Student: The target is a DUF2378 family protein from Myxococcus: METLEPKLVQGVTIQGLFDIALKERLSEGAWRALSAGGLDRSRPVRPTYPVATWLRWQNIVLRDLWPDAPLDEAWRRLGHTVMEGLLATVLGRMLGVGARALGPQFALAKLDHAFPGTGNYIRSHVRPVAPCRAELWLSDLNDRPTYYVGVLEAVLLLAGATSPRCTLLCREGDSGTYLLEWSV

The starting nanobody, numbered sequentially along the chain, is: DVQLVESGGGLVQPGGSLRLSCAASGRTFGIVIMGWFRQAPGKAREFVVAITSKGETVDAVSLEGRFTISRDNAKNTVYLQINSLRPEDTAVYYCASFNVDGRSSGGWFNFFDYWGQGTLVTVSS

A model of the two together, with the target as the first chain:
Amino acid sequence: METLEPKLVQGVTIQGLFDIALKERLSEGAWRALSAGGLDRSRPVRPTYPVATWLRWQNIVLRDLWPDAPLDEAWRRLGHTVMEGLLATVLGRMLGVGARALGPQFALAKLDHAFPGTGNYIRSHVRPVAPCRAELWLSDLNDRPTYYVGVLEAVLLLAGATSPRCTLLCREGDSGTYLLEWSV
Amino acid sequence: DVQLVESGGGLVQPGGSLRLSCAASGRTFGIVIMGWFRQAPGKAREFVVAITSKGETVDAVSLEGRFTISRDNAKNTVYLQINSLRPEDTAVYYCASFNVDGRSSGGWFNFFDYWGQGTLVTVSS
């Protein structure tokens, strides 16, 4: 049974996104809004951040990078971008080697164990359906279902899959279940 | 179900060198990554270097190449060569492994499935 702890995300995810993936991609206005929202790039990244803060920062980034895209597509692109930044960090390079060694099915099985994007509060469960098909349940989408489409596509590619396809099958409360299909 | 045993720690003078070993036993066939972490007194545990079963390495850039990992797959052992030792390298050094069949509970803190007890390295000041 979980205690009444705040929901947190790992700082390596923030470092990867803001210090690597986005460092020359955001407008000056977006950087000012992020700073006003508490992002302090003059100091070392903290070990963790509140999820509410992370979500506010994500919304600022979405509006700056993809103002003309449908919201679902903007979230999917952000999922890719967050993963790009994470995988360029030291921890992310280790994750990449591990995922490639595991392959898609086992990488998905370790998602909430090994990947920092699940924070301290998201759980996952994978059900293999066929060699290149699986169902994946996530306990909390924070109302961003296509963000996780982007994240899961990136995880599959990292694990050596080609042509990943991720489809939201259903939502229940905060949770969602995805169908994952790929080629090798 | 994997046991990791570090050895080779001790007292050394600044500028010296030390070689640490980590021997794995038990169900070692699933080991994908082995690595070294350290924890200085009063500080958080930090990543030092890791190596895959294929010999690929990843290291912490801040350590300036003074730390070299190697692996003997036949012995299921990794080595950490530490050169040009400095007083700030004083720490307990931990070996860790990432396994295909690891069974740790979920959560972000458990990237590595198994950990050794640690070996103390002290660099005189």

Every structure and binding outcome here is a computed prediction, not a measurement.

What does F98->L do in the binder's CDR3?

Tutor: It is predicted to strengthen binding, so this mutant becomes the incumbent. Leucine keeps phenylalanine's contacts with target G98 and K110 and gives up L102, while binder I33 gains target V97. The smaller side chain may let the nanobody settle better against the helix.

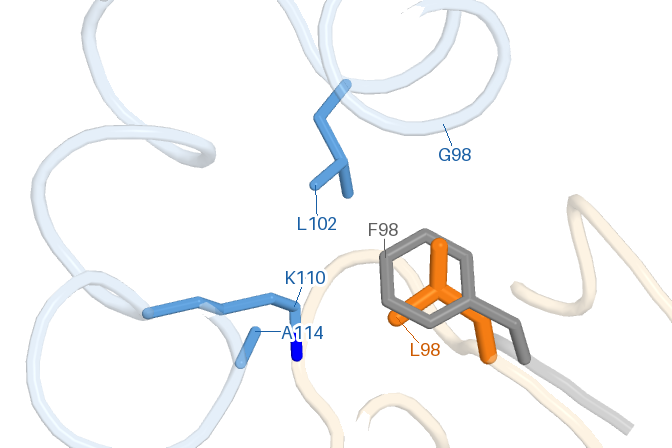
F98->L beside target G98, L102, K110 and A114, with the old side chain gray, the new one orange and target residues blue. The close-ups each come from a single predicted structure, whose polar contacts are dashed; only those that persist from model to model count as bonds in the text.

Student: And N99->S, next door?

Tutor: Predicted binding is essentially unchanged, so N99 stays. Both residues hydrogen-bond to target K110 through their backbone, which probably makes the side chain secondary.

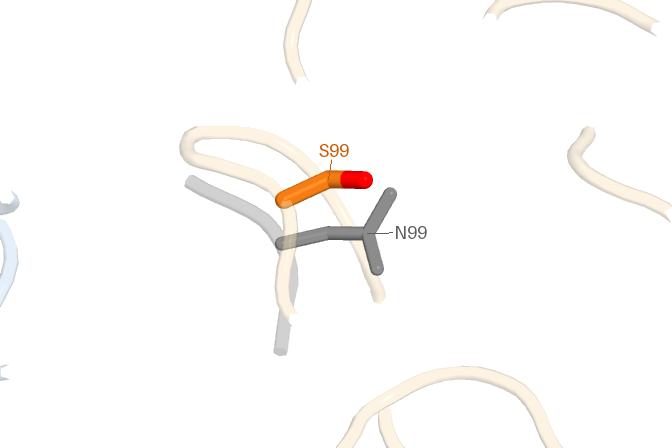
N99->S, with no target residue near enough to draw.

Student: What about F109->N, further along CDR3?

Tutor: It performs on a par with the incumbent in silico, and F109 stays. The ring rests against target Q10, whereas asparagine only grazes it, so that contact seems to contribute little.

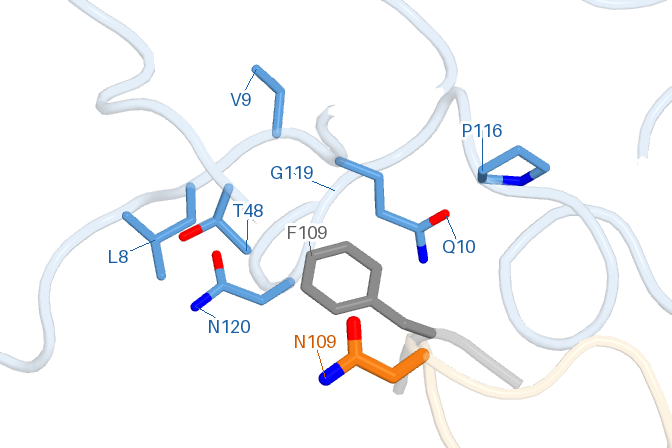
F109->N among target residues including Q10, T48 and P116.

Student: How does W108->E fare in the same loop?

Tutor: It makes no clear predicted difference and is not kept. Tryptophan lies against target T48, G119 and N120, while glutamate finds no stable partner. Despite its bulk, the ring appears dispensable.

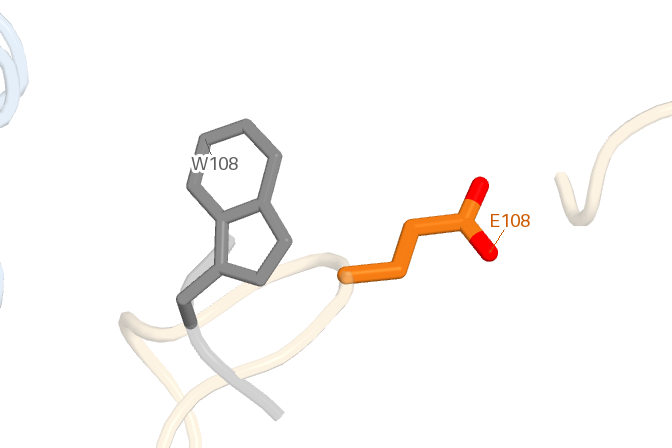
W108->E, with the old binder overlaid on the new pose and no target residue near enough to draw.

Student: And W108->Y?

Tutor: This mutant also ties in silico, leaving W108 in place. Tyrosine retains only target N120, and binder V32 loses target A101. That again suggests a tolerant position.

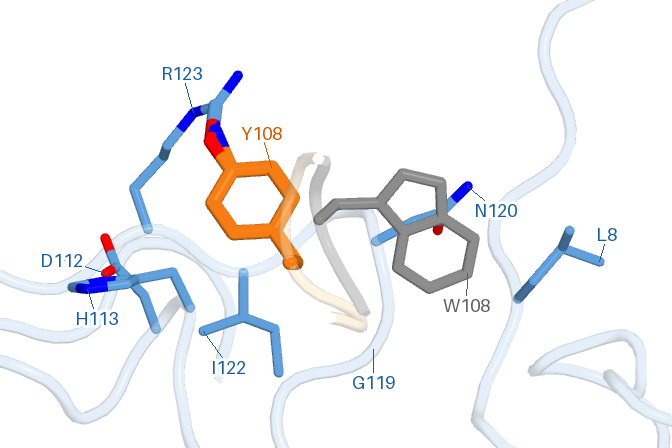
W108->Y near target residues including H113, G119 and N120.

Student: What happens with D113->T, late in CDR3?

Tutor: The mutation is predicted to weaken binding, so D113 stays. Aspartate forms a salt bridge with target K110. Threonine, being uncharged, merely brushes the lysine, and the lost charge pairing is the likely cost.

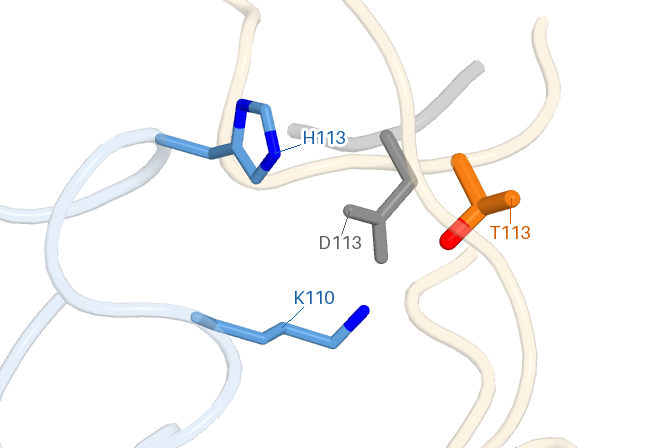
D113->T beside target K110 and H113.

Student: What about V58->I in CDR2?

Tutor: Predicted binding holds level, and valine remains. The contact moves from target M94 to V97, while binder F37 picks up M94. One hydrophobic arrangement seems to replace an equivalent one.

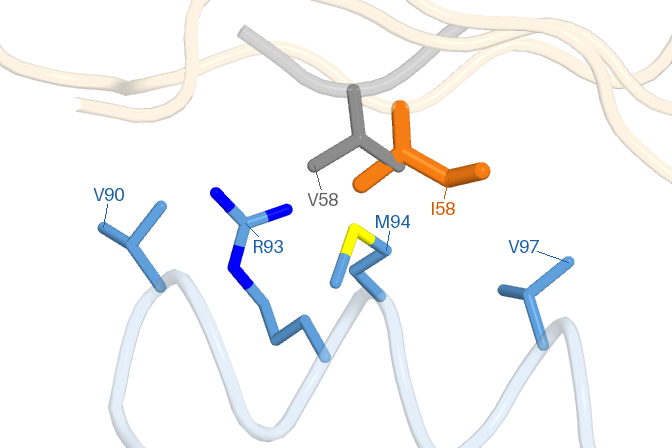
V58->I beside target V90, R93, M94 and V97.

Student: And G102->L in CDR3?

Tutor: It underperforms in silico and is dropped. Leucine reaches target F106, A109 and K110, but the backbone hydrogen bonds from binder G102 and N99 to K110 disappear. Glycine may permit a loop shape that the added hydrophobic contact cannot make up for.

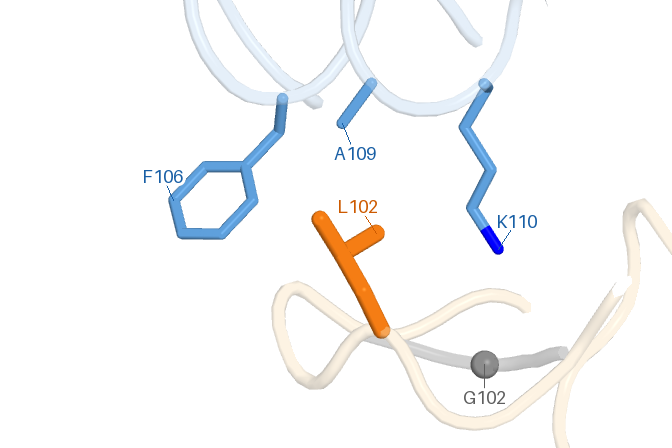
G102->L beside target F106, A109 and K110.

Student: What does L98->R do?

Tutor: It is predicted to weaken binding sharply, so L98 stays. Leucine sits against target G98 and K110, but the arginine mutant yields no reliable pose to inspect. A long, positive side chain beside that lysine is a plausible cause.

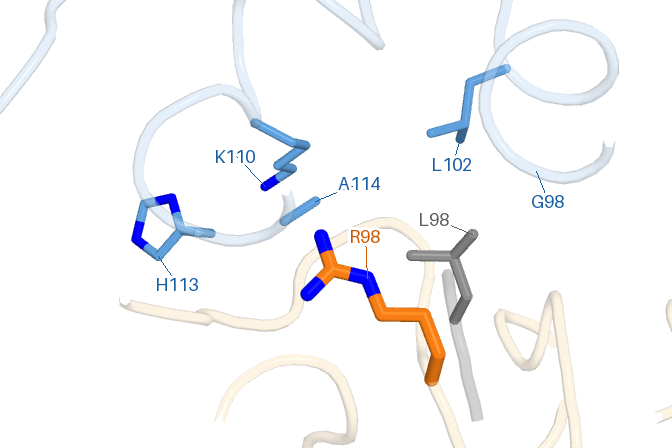
L98->R with target G98, L102, K110, H113 and A114.

Student: How about F111->I in CDR3?

Tutor: The mutant matches the incumbent in silico and is not adopted. Isoleucine keeps target L95 but loses M94. Binder F37 takes up M94 and binder F109 gains target V12, perhaps compensating.

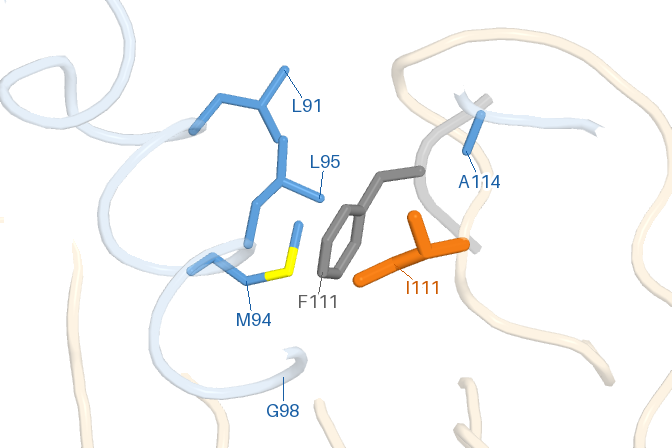
F111->I beside target L91, M94, L95, G98 and A114.

Student: And T52->S in CDR2?

Tutor: It outperforms in silico and becomes the incumbent. Threonine leans on target V97, while serine only skims V97 and A101. Binder L98 loses target G98, but binder K54 gains a hydrogen bond to the backbone of target R100. Removing the methyl group may let CDR2 shift to make that bond.

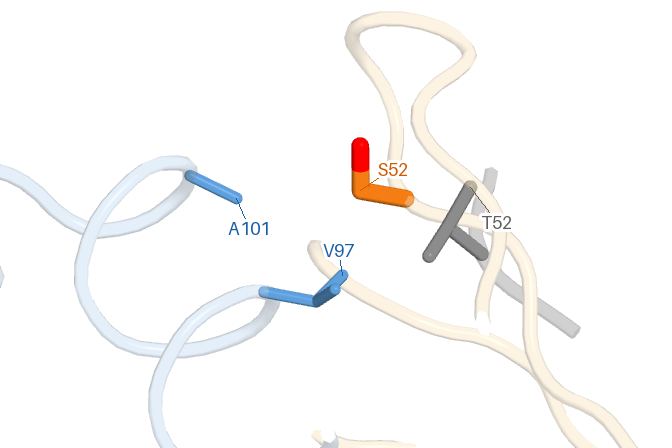
T52->S beside target V97 and A101.

Student: What about S52->G?

Tutor: Binding is predicted to weaken, so serine stays. Glycine hardly reaches target V97. Although binder L98 regains target G98, binder K54 and E56 lose their hydrogen bond and salt bridge to target R100, and binder S104 leaves target H113. Serine may be small enough to fit while still steadying a loop that glycine loosens.

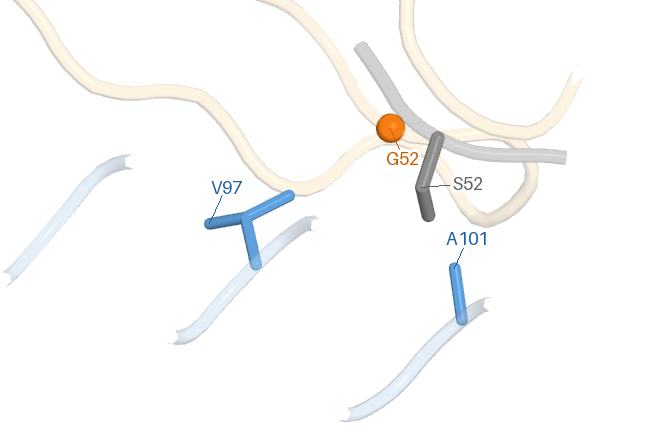
S52->G beside target V97 and A101.

Student: How does L98->Q fare?

Tutor: It is about even in silico, and leucine remains. Glutamine gives up target L102 and only grazes K110. Elsewhere, binder V32 gains target G98 and binder W108 gains target L95 and P116, while binder K54, S104 and F111 lose contacts with target R100, H113 and A114, respectively. These shifts may cancel out.

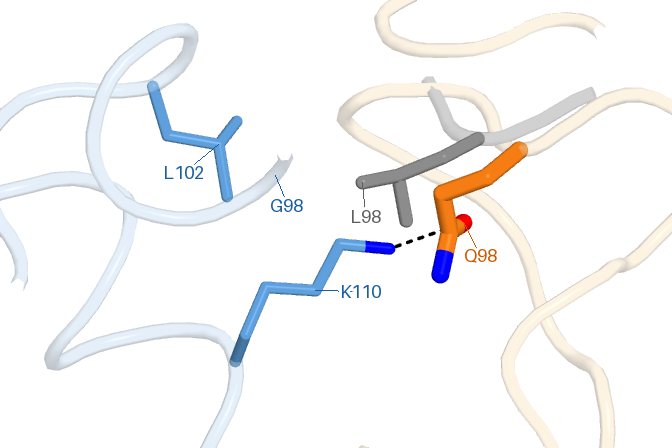
L98->Q beside target G98, L102 and K110.

Student: And L98->D?

Tutor: This one underperforms in silico and is discarded, despite a new salt bridge to target K110 and a backbone hydrogen bond from binder D59 to target R93. Leucine's contact with target L102 goes, as does binder I33's with target G98. Since glutamine is tolerated but aspartate and arginine are not, a partly buried charge may be the problem.

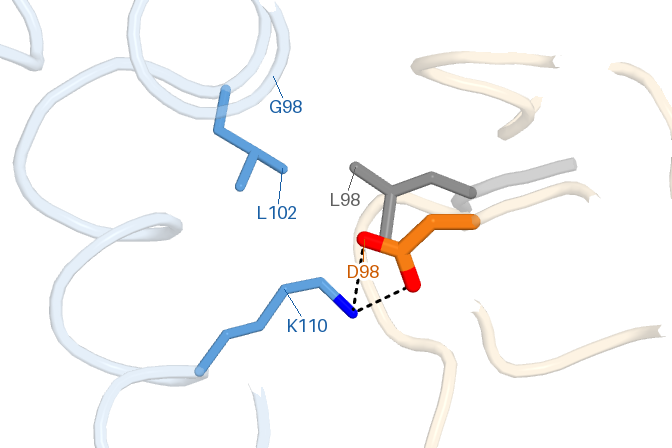
L98->D beside target G98, L102 and K110.

Student: What does E56->M do in CDR2?

Tutor: It is predicted to weaken binding greatly, so E56 stays. Methionine still touches target V97 but cannot make glutamate's salt bridge to R100, and binder K54 loses its hydrogen bond to that arginine's backbone. The polar pairing appears to anchor CDR2.

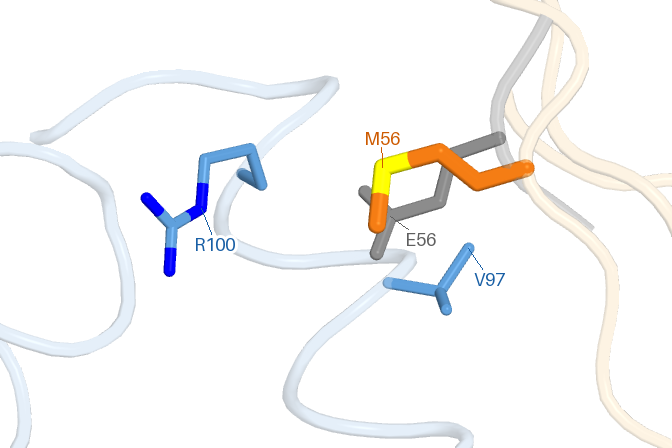
E56->M beside target V97 and R100.

Student: What about I33->M in CDR1?

Tutor: The mutation is predicted to strengthen binding, giving a new incumbent. Isoleucine contacts target V97 and G98, whereas methionine spans M94 and V97, and binder L98 regains target G98. A flexible, unbranched side chain probably follows this hydrophobic helix face better.

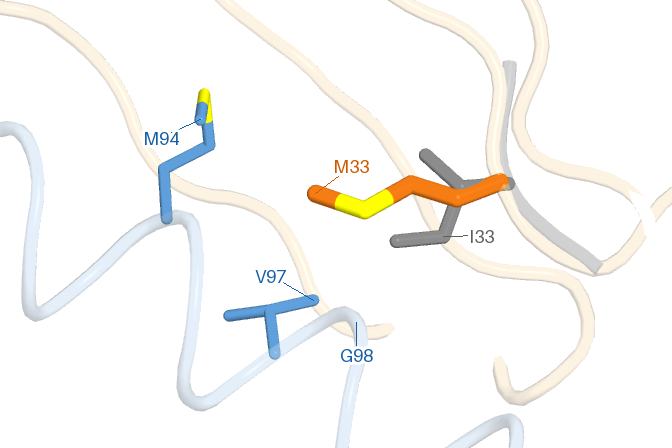
I33->M beside target M94, V97 and G98.

Student: And F109->P?

Tutor: Predicted binding changes little, and F109 stays. In this incumbent the ring contacts target Q10, L91, A114, F115 and P116. Proline only brushes target H113, which binder S104 no longer touches. The contacts don't explain why so large a loss is tolerated.

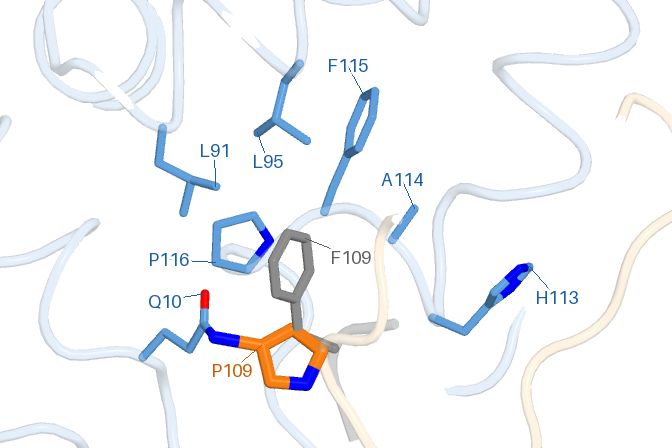
F109->P among target residues including Q10, L91, H113, A114, F115 and P116.

Student: Which design is best overall?

Tutor: The mutant combining F98->L, T52->S and I33->M, which far outperforms the start in silico and has a confidently predicted interface: DVQLVESGGGLVQPGGSLRLSCAASGRTFGIVMMGWFRQAPGKAREFVVAISSKGETVDAVSLEGRFTISRDNAKNTVYLQINSLRPEDTAVYYCASLNVDGRSSGGWFNFFDYWGQGTLVTVSS

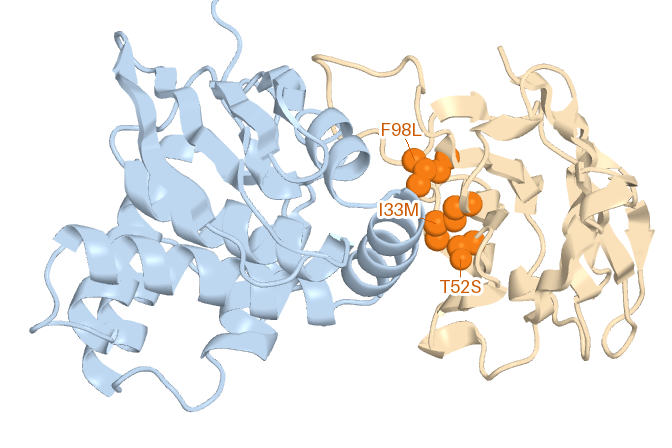
The final complex, with the target pale blue, the binder pale orange and side chains that differ from the start as orange spheres.

Student: So what does this target want from a binder?

Tutor: The predictions favor hydrophobic cover for the helix face around target M94, V97 and G98, supplied by binder M33, F47, V58, L98, F111 and F112. Fit seems to matter more than bulk, with methionine preferred to isoleucine at 33 and leucine to phenylalanine at 98.

They also favor acidic partners for the target's basic residues: binder E56 for R100 and binder D113 for K110. Serine at binder 52 appears to support the hydrogen bond from K54 to target R100, and glycine at binder 102 the backbone bonding to target K110.

Binder positions 108 and 109 tolerate very different side chains, while 58, 99 and 111 accept the modest swaps tried. The changes to avoid, by these predictions, are removing either acidic partner, placing a charge at 98, putting leucine at 102, or trimming 52 to glycine.